The binder, an antibody Fv, covers a largely helical surface of a DUF982 domain-containing protein, where exposed leucines lie among arginines and beside a short loop.

Target: MEYGWFDKPVPISLGITGDVYNVSNARQAAEILLNRWPTAGSIKHRDARYACLQVLQGLKKPEVAREAFVEAAREAGILFDDFVS

Starting binder: VH: EVQLVQSGAEVKKPGASVKVSCKASGYTFTWSATHWVRQAPGQGLEWIGGITTYDGITKYRQKFQGRVTMTADTSTSTVYMELSSLRSEDTAVYYCARRGFDIDSDGFVGGLDVWGQGTLVTVSS VL: DVQVTQSPSSLSASVGDRVTITCRSSQSSPNGEPIYDLSWYLHKPGKAPQLLIYETDERASGVPDRFSGSGSGTDFTLTISSLQPEDFATYYCMQPVNMRLTFGQGTKVEIK

Backbone model:
């Protein structure tokens, strides 16, 4: 099974504890977007969900999902900036 | 074919518990969350809670907190909802539904696209 | 907590009518960005609910094209362009946030 591995993880902060999660692939990103997202689903959130799906279907490269996920995480205020470049 | 098949109707007395099963087939069970939604007579749809089937993380509507337990068995692709301390107002049809990815079909993302047939739970006093 | 308010609570219509149902969410997105993950369901007595529209405006598989969805900000609309006999049912919108699902109270579409 192809998970859509990123070339660099995306660190995010979730929950009331603020734990940092290193999101390393499109499968992990999709689960977080669907089930652990702290805000209402914006257009960037939708774009990230669709990008992850397309990567998991083998239709897009993992970088597409990573970039979309970073933008959604930035919008939601959960991006841990020190690791995004 | 993607399906959710629920256990059969239940008749319970006040104070008892009920455990409803929801067996999934035709999709990757661990790529979805399963939610439980009920409709009491004359009422709208009411979300009870949900469970991520990969790792068993649950969220429950506050009014059910302390009375509901959801579990998932990945070896049988089955989700269970147990509701305790039953009251007559818990009489309803209980549905399971999935939310998540299905990479082998239209690639659906978002809504509750597959529903179980419903399980009538009657609490008679 | 998210609140989702549906309007109207009920309506009477004839076959062939254009029907419009609205839904408003109390949840704003970050920085006031539009929300876009609202879905619509049809429910008839004795049957499971059926997904009609997801992601605000995407028709689910097998859903006739007389059903359409749209949204702006926190306001959403389900439109049935030409009501058919099988469309007399109760309609619900639903918004998810952090795994929690909130349904609108429903709109009953009745034969006139």
């Amino acid at each position: 099974m192809e998970y859509g591995w990123f070339d660099k993880p995306v660190p995010i902060s979730l929950g009331i504890t603020g734990d940092v999660y290193n999101v390393s692939n499109a499968r992990q990103a999709a689960e977080i977007l669907l089930n652990r997202w702290p805000t209402a689903g914006s257009i960037k959130h939708r774009d990230a969900r669709y990008a992850c799906l397309q990567v998991l279907q083998g239709l897009k490269k993992p970088e597409v999902a990573r970039e979309a996920f970073v933008e959604a995480a930035r919008e939601a205020g959960i991006l841990f900036d020190d690791f995004v470049s | 074919e993607v399906q959710l098949v629920q256990s059969g109707a239940e008749v319970k007395k006040p104070g008892a518990s009920v455990k409803v099963s929801c067996k999934a087939s035709g999709y990757t069970f661990t790529w979805s969350a399963t939610h439980w939604v009920r409709q009491a007579p004359g009422q709208g749809l009411e979300w009870i809670g949900g469970i991520t089937t990969y790792d068993g993380i649950t969220k429950y509507r506050q009014k059910f907190q302390g009375r509901v337990t959801m579990t998932a068995d990945t070896s049988t692709s089955t989700v269970y909802m147990e509701l305790s301390s039953l009251r007559s107002e818990d009489t309803a049809v209980y549905y399971c539904a999935r939310r998540g990815f299905d990479i082998d079909s239209d690639g659906f993302v978002g809504g509750l696209d597959v529903w179980g047939q419903g399980t009538l739970v009657t609490v008679s006093s | 907590d998210v609140q989702v308010t549906q309007s109207p609570s009920s309506l009477s219509a004839s076959v062939g009518d254009r029907v419009t149902i609205t839904c408003r969410s109390s949840q704003s997105s970050p920085n006031g960005e539009p929300i876009y993950d609202l879905s619509w369901y049809l429910h008839k007595p004795g049957k499971a609910p059926q997904l009609l529209i997801y992601e605000t405006d995407e028709r689910a598989s097998g859903v006739p094209d007389r059903f359409s969805g749209s949204g702006s900000g926190t306001d959403f609309t389900l439109t049935i362009s030409s009501l058919q006999p099988e469309d007399f049912a109760t309609y619900y919108c639903m918004q998810p946030v952090n795994m929690r699902l909130t349904f609108g109270q429903g709109t009953k579409v009745e034969i006139k």

Every complex here is a model and every outcome a prediction, not a measurement. H: and L: mark the binder's heavy and light chains, unprefixed residues belong to the target, and numbering is sequential along each chain. Each candidate is compared with the parent sequence, the best design so far, and only improvements carry forward.

## Candidate 1

What does L:E33R, in CDR-L1, do to affinity?

Result: It lowers predicted affinity. L:Glu33 sits against the like-charged Glu75, and arginine turns that pairing into a salt bridge. However, it also brings positive charge near Lys44, while H:Arg99 ends up near Arg49. These repulsions may outweigh the new bridge.

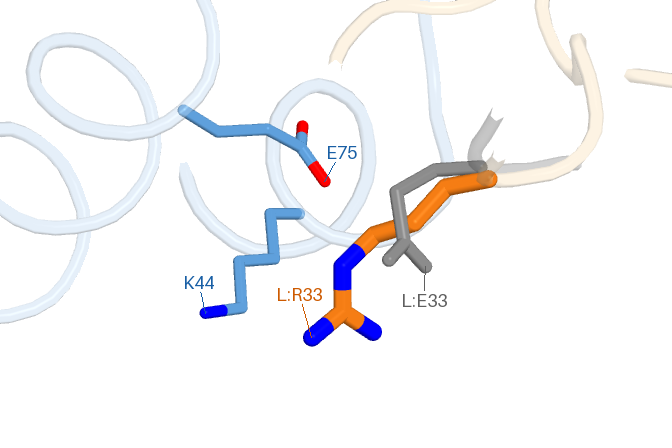
L:E33R, with the old side chain gray, the new one orange, and target residues Lys44 and Glu75 blue. These views use one predicted model apiece and draw its polar contacts as dashes; the text counts only contacts that most of the models share.

## Candidate 2

True or false: H:Y54S with H:R99V weakens binding.

Result: False; predicted binding barely shifts. Either residue at H:54, in CDR-H2, only grazes Arg27. In CDR-H3, valine keeps the packing of H:Arg99 against Leu34 but loses its hydrogen bond to that residue's backbone. A new backbone bond between L:Met99 and Asn35 may compensate.

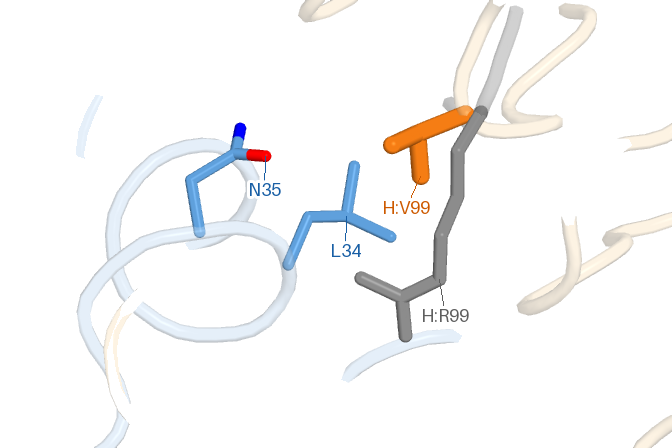
H:R99V beside Leu34 and Asn35.

## Candidate 3

What is your verdict on L:I35S with L:M99K: tighter, looser or the same?

Result: Far looser, by prediction. In the parent sequence, L:Ile35 rests on Ala40 and L:Met99 brushes Asn35. The candidate cannot be placed reliably on the target, so lost nonpolar packing is only a possible cause, and neither mutation can be singled out.

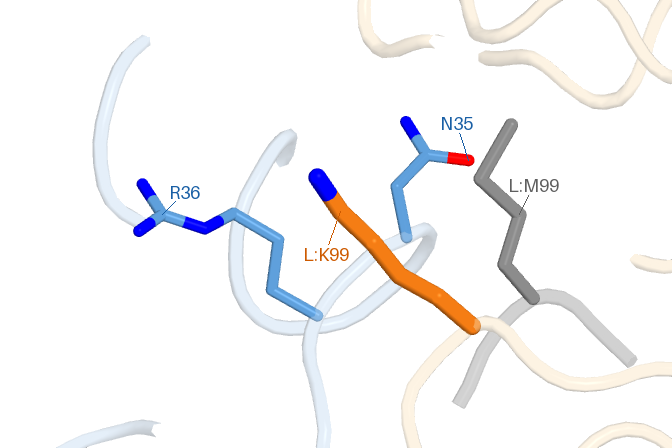
L:M99K with Asn35 and Arg36.

## Candidate 4

Would you say H:T52Y with L:D37W binds more tightly or more loosely than the parent sequence?

Result: Much more loosely, in the model. Position H:52 shifts its contact from Asn35 to Arg36. L:Asp37 hydrogen-bonds to the Gly41 backbone, whereas tryptophan lies against Leu34 and His45. Two large rings may fit poorly where short polar side chains sat.

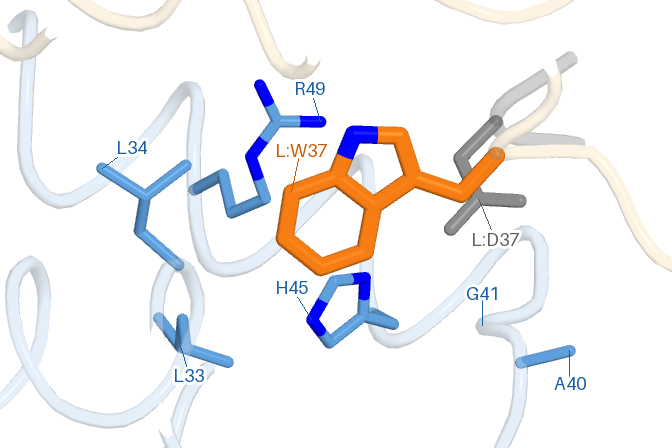
L:D37W among Leu34, Gly41 and His45.

## Candidate 5

How does L:E55V, in CDR-L2, change affinity?

Result: It is expected to stay about the same. Valine still touches Arg46 but cannot keep the glutamate's salt bridge to Arg49. L:Asp37 trades its hydrogen bond to Gly41 for a bridge to Arg49, which may cover the loss.

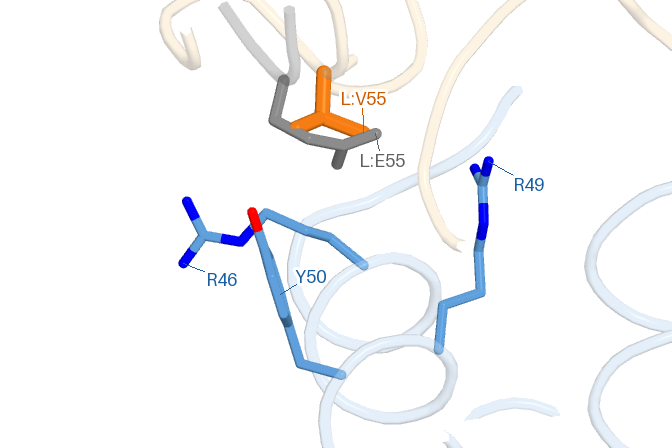
L:E55V near Arg46, Arg49 and Tyr50.

## Candidate 6

What does L:E58W, also in CDR-L2, do to affinity?

Result: Nothing meaningful; computed affinity holds steady. A salt bridge with Arg46 gives way to ring packing against Arg46 and Tyr50, apparently an even exchange.

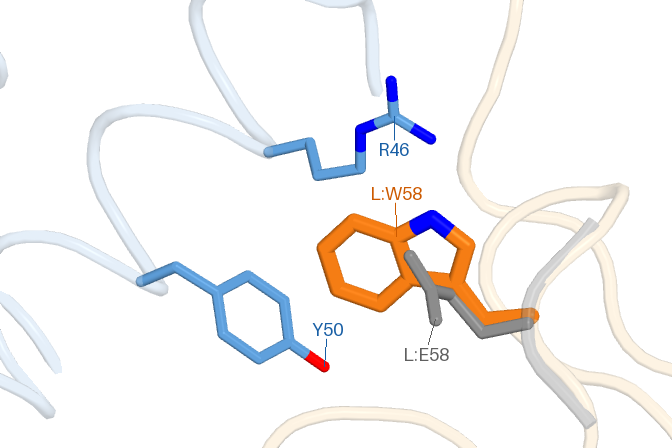
L:E58W with Arg46 and Tyr50.

## Candidate 7

True or false: H:G100L, in CDR-H3, weakens binding.

Result: True, predicted binding weakens. Like glycine, leucine hardly reaches Leu34, and elsewhere L:Asp37 loses its hydrogen bond and packing with Gly41. Glycine permits backbone shapes that other residues resist, so the loop may need it here.

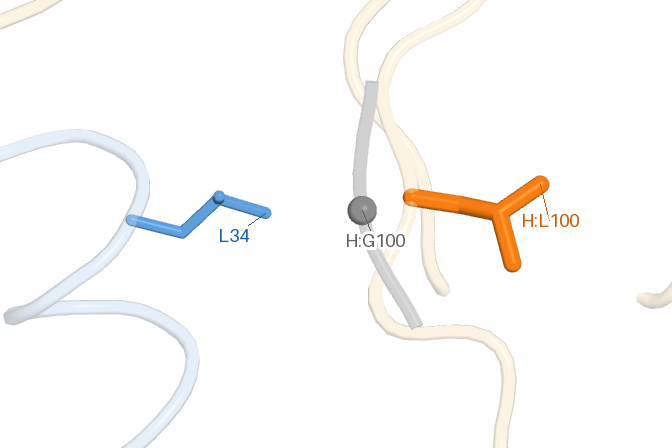
H:G100L near Leu34.

## Candidate 8

Your verdict on H:S105I, further along CDR-H3: tighter, looser or the same?

Result: Looser, as modelled. Serine skims Gln57, while isoleucine finds no lasting contact with the target. So small a change in contacts does not explain the decline.

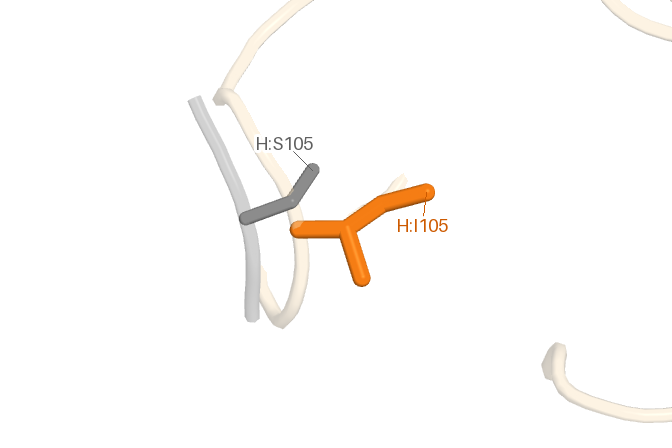
H:S105I, with no target residue close enough to draw.

## Candidate 9

Does H:G100N with L:I35T bind more tightly or more loosely than the parent sequence?

Result: Far more loosely, by prediction. Asparagine remains at the fringe of Leu34, threonine keeps the Ala40 contact and adds Gly41, and L:Met99 gains a backbone bond to Asn35. These contacts leave the drop unexplained. Losing the glycine, making L:35 polar, or both could be responsible.

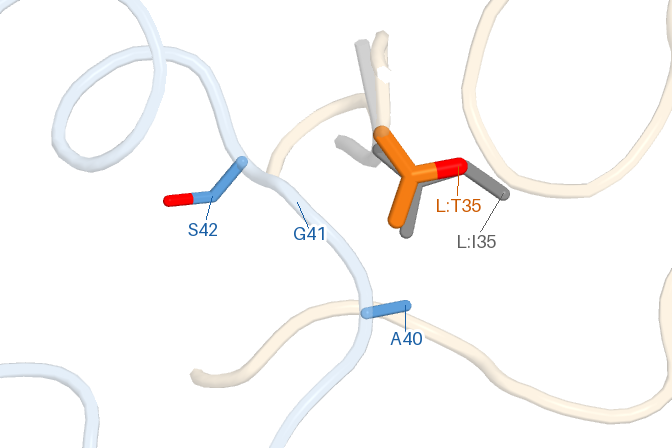
L:I35T beside Ala40, Gly41 and Ser42.

## Candidate 10

How does L:V97D, in CDR-L3, change affinity?

Result: Predicted affinity falls sharply. L:Val97 nestles against Thr39 and Ala40 in the target's loop, and with aspartate no dependable binding arrangement emerges. A likely reason is the cost of stripping water from a charge that has no partner there.

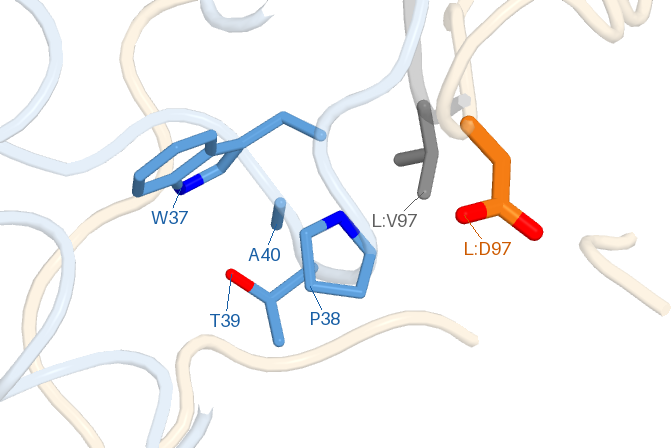
L:V97D with the loop from Trp37 to Ala40.

## Candidate 11

What does L:Y36H, in CDR-L1, do to affinity?

Result: It raises predicted affinity, and this becomes the parent sequence. Histidine keeps tyrosine's backbone bond with Gly41 and its packing against Ser42 and Ile43. It also touches and hydrogen-bonds to Arg46, plausibly because its compact ring offers an accepting nitrogen.

Other gains may contribute: H:Tyr54 meets Arg27, H:Phe101 meets Cys52, and L:Asn31 bonds to the Glu75 backbone. The L:Asp37 side chain releases its bond to Gly41.

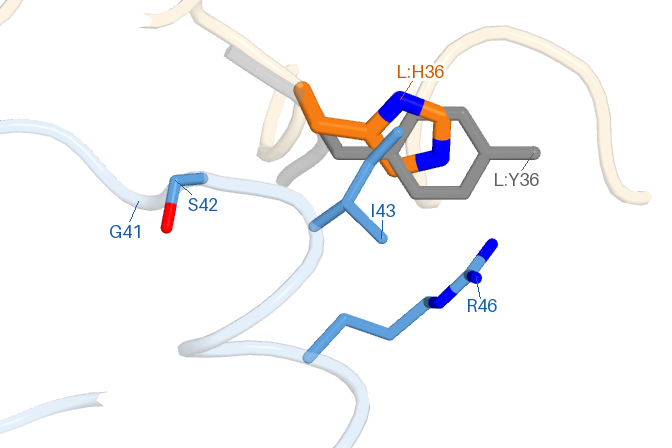
L:Y36H with Gly41, Ser42, Ile43 and Arg46.

## Candidate 12

True or false: L:D37T with L:N98W weakens binding.

Result: True, and the predicted loss is large. In the parent sequence, L:Asp37 and L:Asn98 pack and pair backbones with Gly41 and Trp37, respectively. The candidate yields no trustworthy complex. Branched or bulky side chains may prevent that close approach, though either mutation could be to blame.

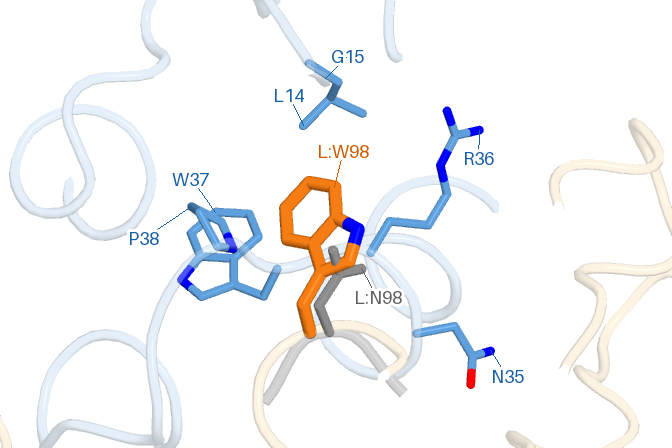
L:N98W near Arg36, Trp37 and Pro38.

## Candidate 13

Your verdict on H:G100V: tighter, looser or the same?

Result: Looser, in the model. Valine, like glycine, scarcely meets Leu34. H:Asp55 gains a salt bridge to Arg36 and H:Arg99 settles against Leu34, but packing disappears between H:Tyr54 and Arg27, H:Phe101 and Leu34, and L:Asn98 and Trp37. As with leucine, a side chain here seems to disturb the wider fit.

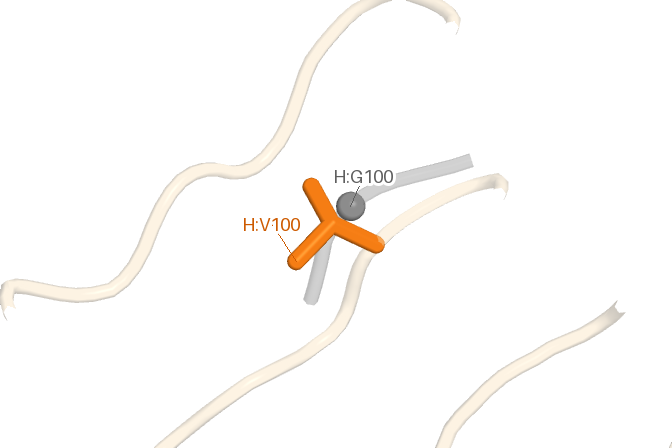
H:G100V, with no target residue near enough to show.

## Candidate 14

Would you expect H:F101Y with L:Q95M to bind more tightly or more loosely?

Result: More tightly, by prediction, and both mutations carry forward. Tyrosine keeps phenylalanine's contacts with Ala30, Leu34 and Leu53, exchanges Cys52 and Leu56 for Arg49, and hydrogen-bonds to the Ala30 backbone. Position L:95 only grazes Ala40 before and after.

Meanwhile H:Arg99 gains packing against Leu34, L:Asp37 bridges to Arg49, and L:Asn98 loses packing with Trp37. The added hydroxyl is an attractive explanation, but neither mutation is tested alone.

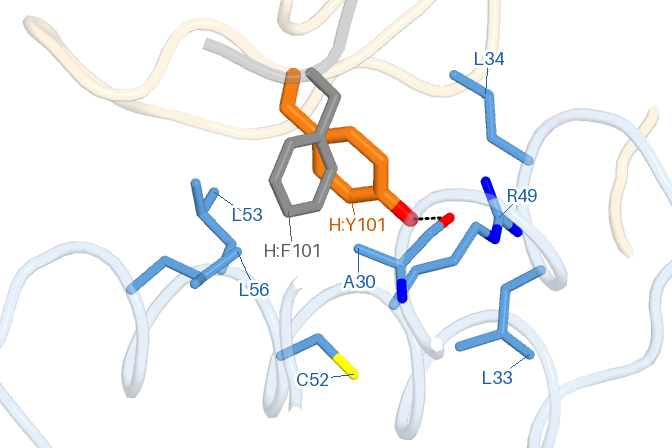
H:F101Y among Ala30, Leu34, Arg49 and Leu53.

## Candidate 15

How does H:I103M, in CDR-H3, change affinity?

Result: Expected affinity is essentially unchanged, so the parent sequence stays. Methionine covers Leu53 and Leu56 as isoleucine does, suggesting that either nonpolar chain suits this patch. Packing against Gln57 replaces a hydrogen bond to it, and H:Thr30 loses its bond to Arg27.

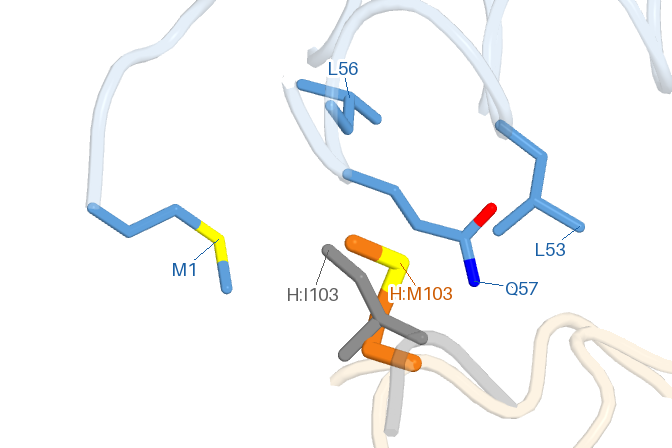
H:I103M beside Leu53, Leu56 and Gln57.

## What the target wants

The best design is candidate 14, carrying L:Y36H, H:F101Y and L:Q95M. It is predicted to bind far better than the starting binder.

Final binder: VH: EVQLVQSGAEVKKPGASVKVSCKASGYTFTWSATHWVRQAPGQGLEWIGGITTYDGITKYRQKFQGRVTMTADTSTSTVYMELSSLRSEDTAVYYCARRGYDIDSDGFVGGLDVWGQGTLVTVSS VL: DVQVTQSPSSLSASVGDRVTITCRSSQSSPNGEPIHDLSWYLHKPGKAPQLLIYETDERASGVPDRFSGSGSGTDFTLTISSLQPEDFATYYCMMPVNMRLTFGQGTKVEIK

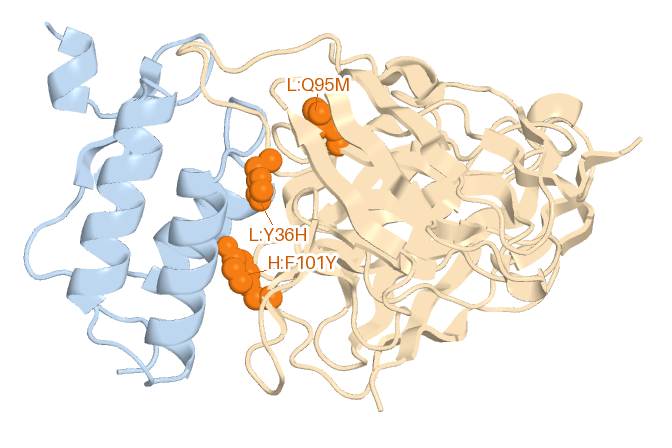
The final complex, with the target pale blue, the binder pale orange and the mutated side chains as orange spheres.

Along the target's loop, the predictions favor backbone pairing through L:36, L:37 and L:98, nonpolar valine at L:97, and probably isoleucine at L:35. Histidine at L:36 adds a bond to Arg46. On the helices, they favor an aromatic ring at H:101, with tyrosine preferred alongside L:Met95, and isoleucine or methionine at H:103. The salt bridges from L:Glu55 and L:Glu58 each appear replaceable.

The predictions disfavor replacing H:Gly100, as well as aspartate at L:97, isoleucine at H:105 and arginine at L:33. Paired mutations also caution, less directly, against polar residues at L:35 and added bulk or branching at L:37 and L:98.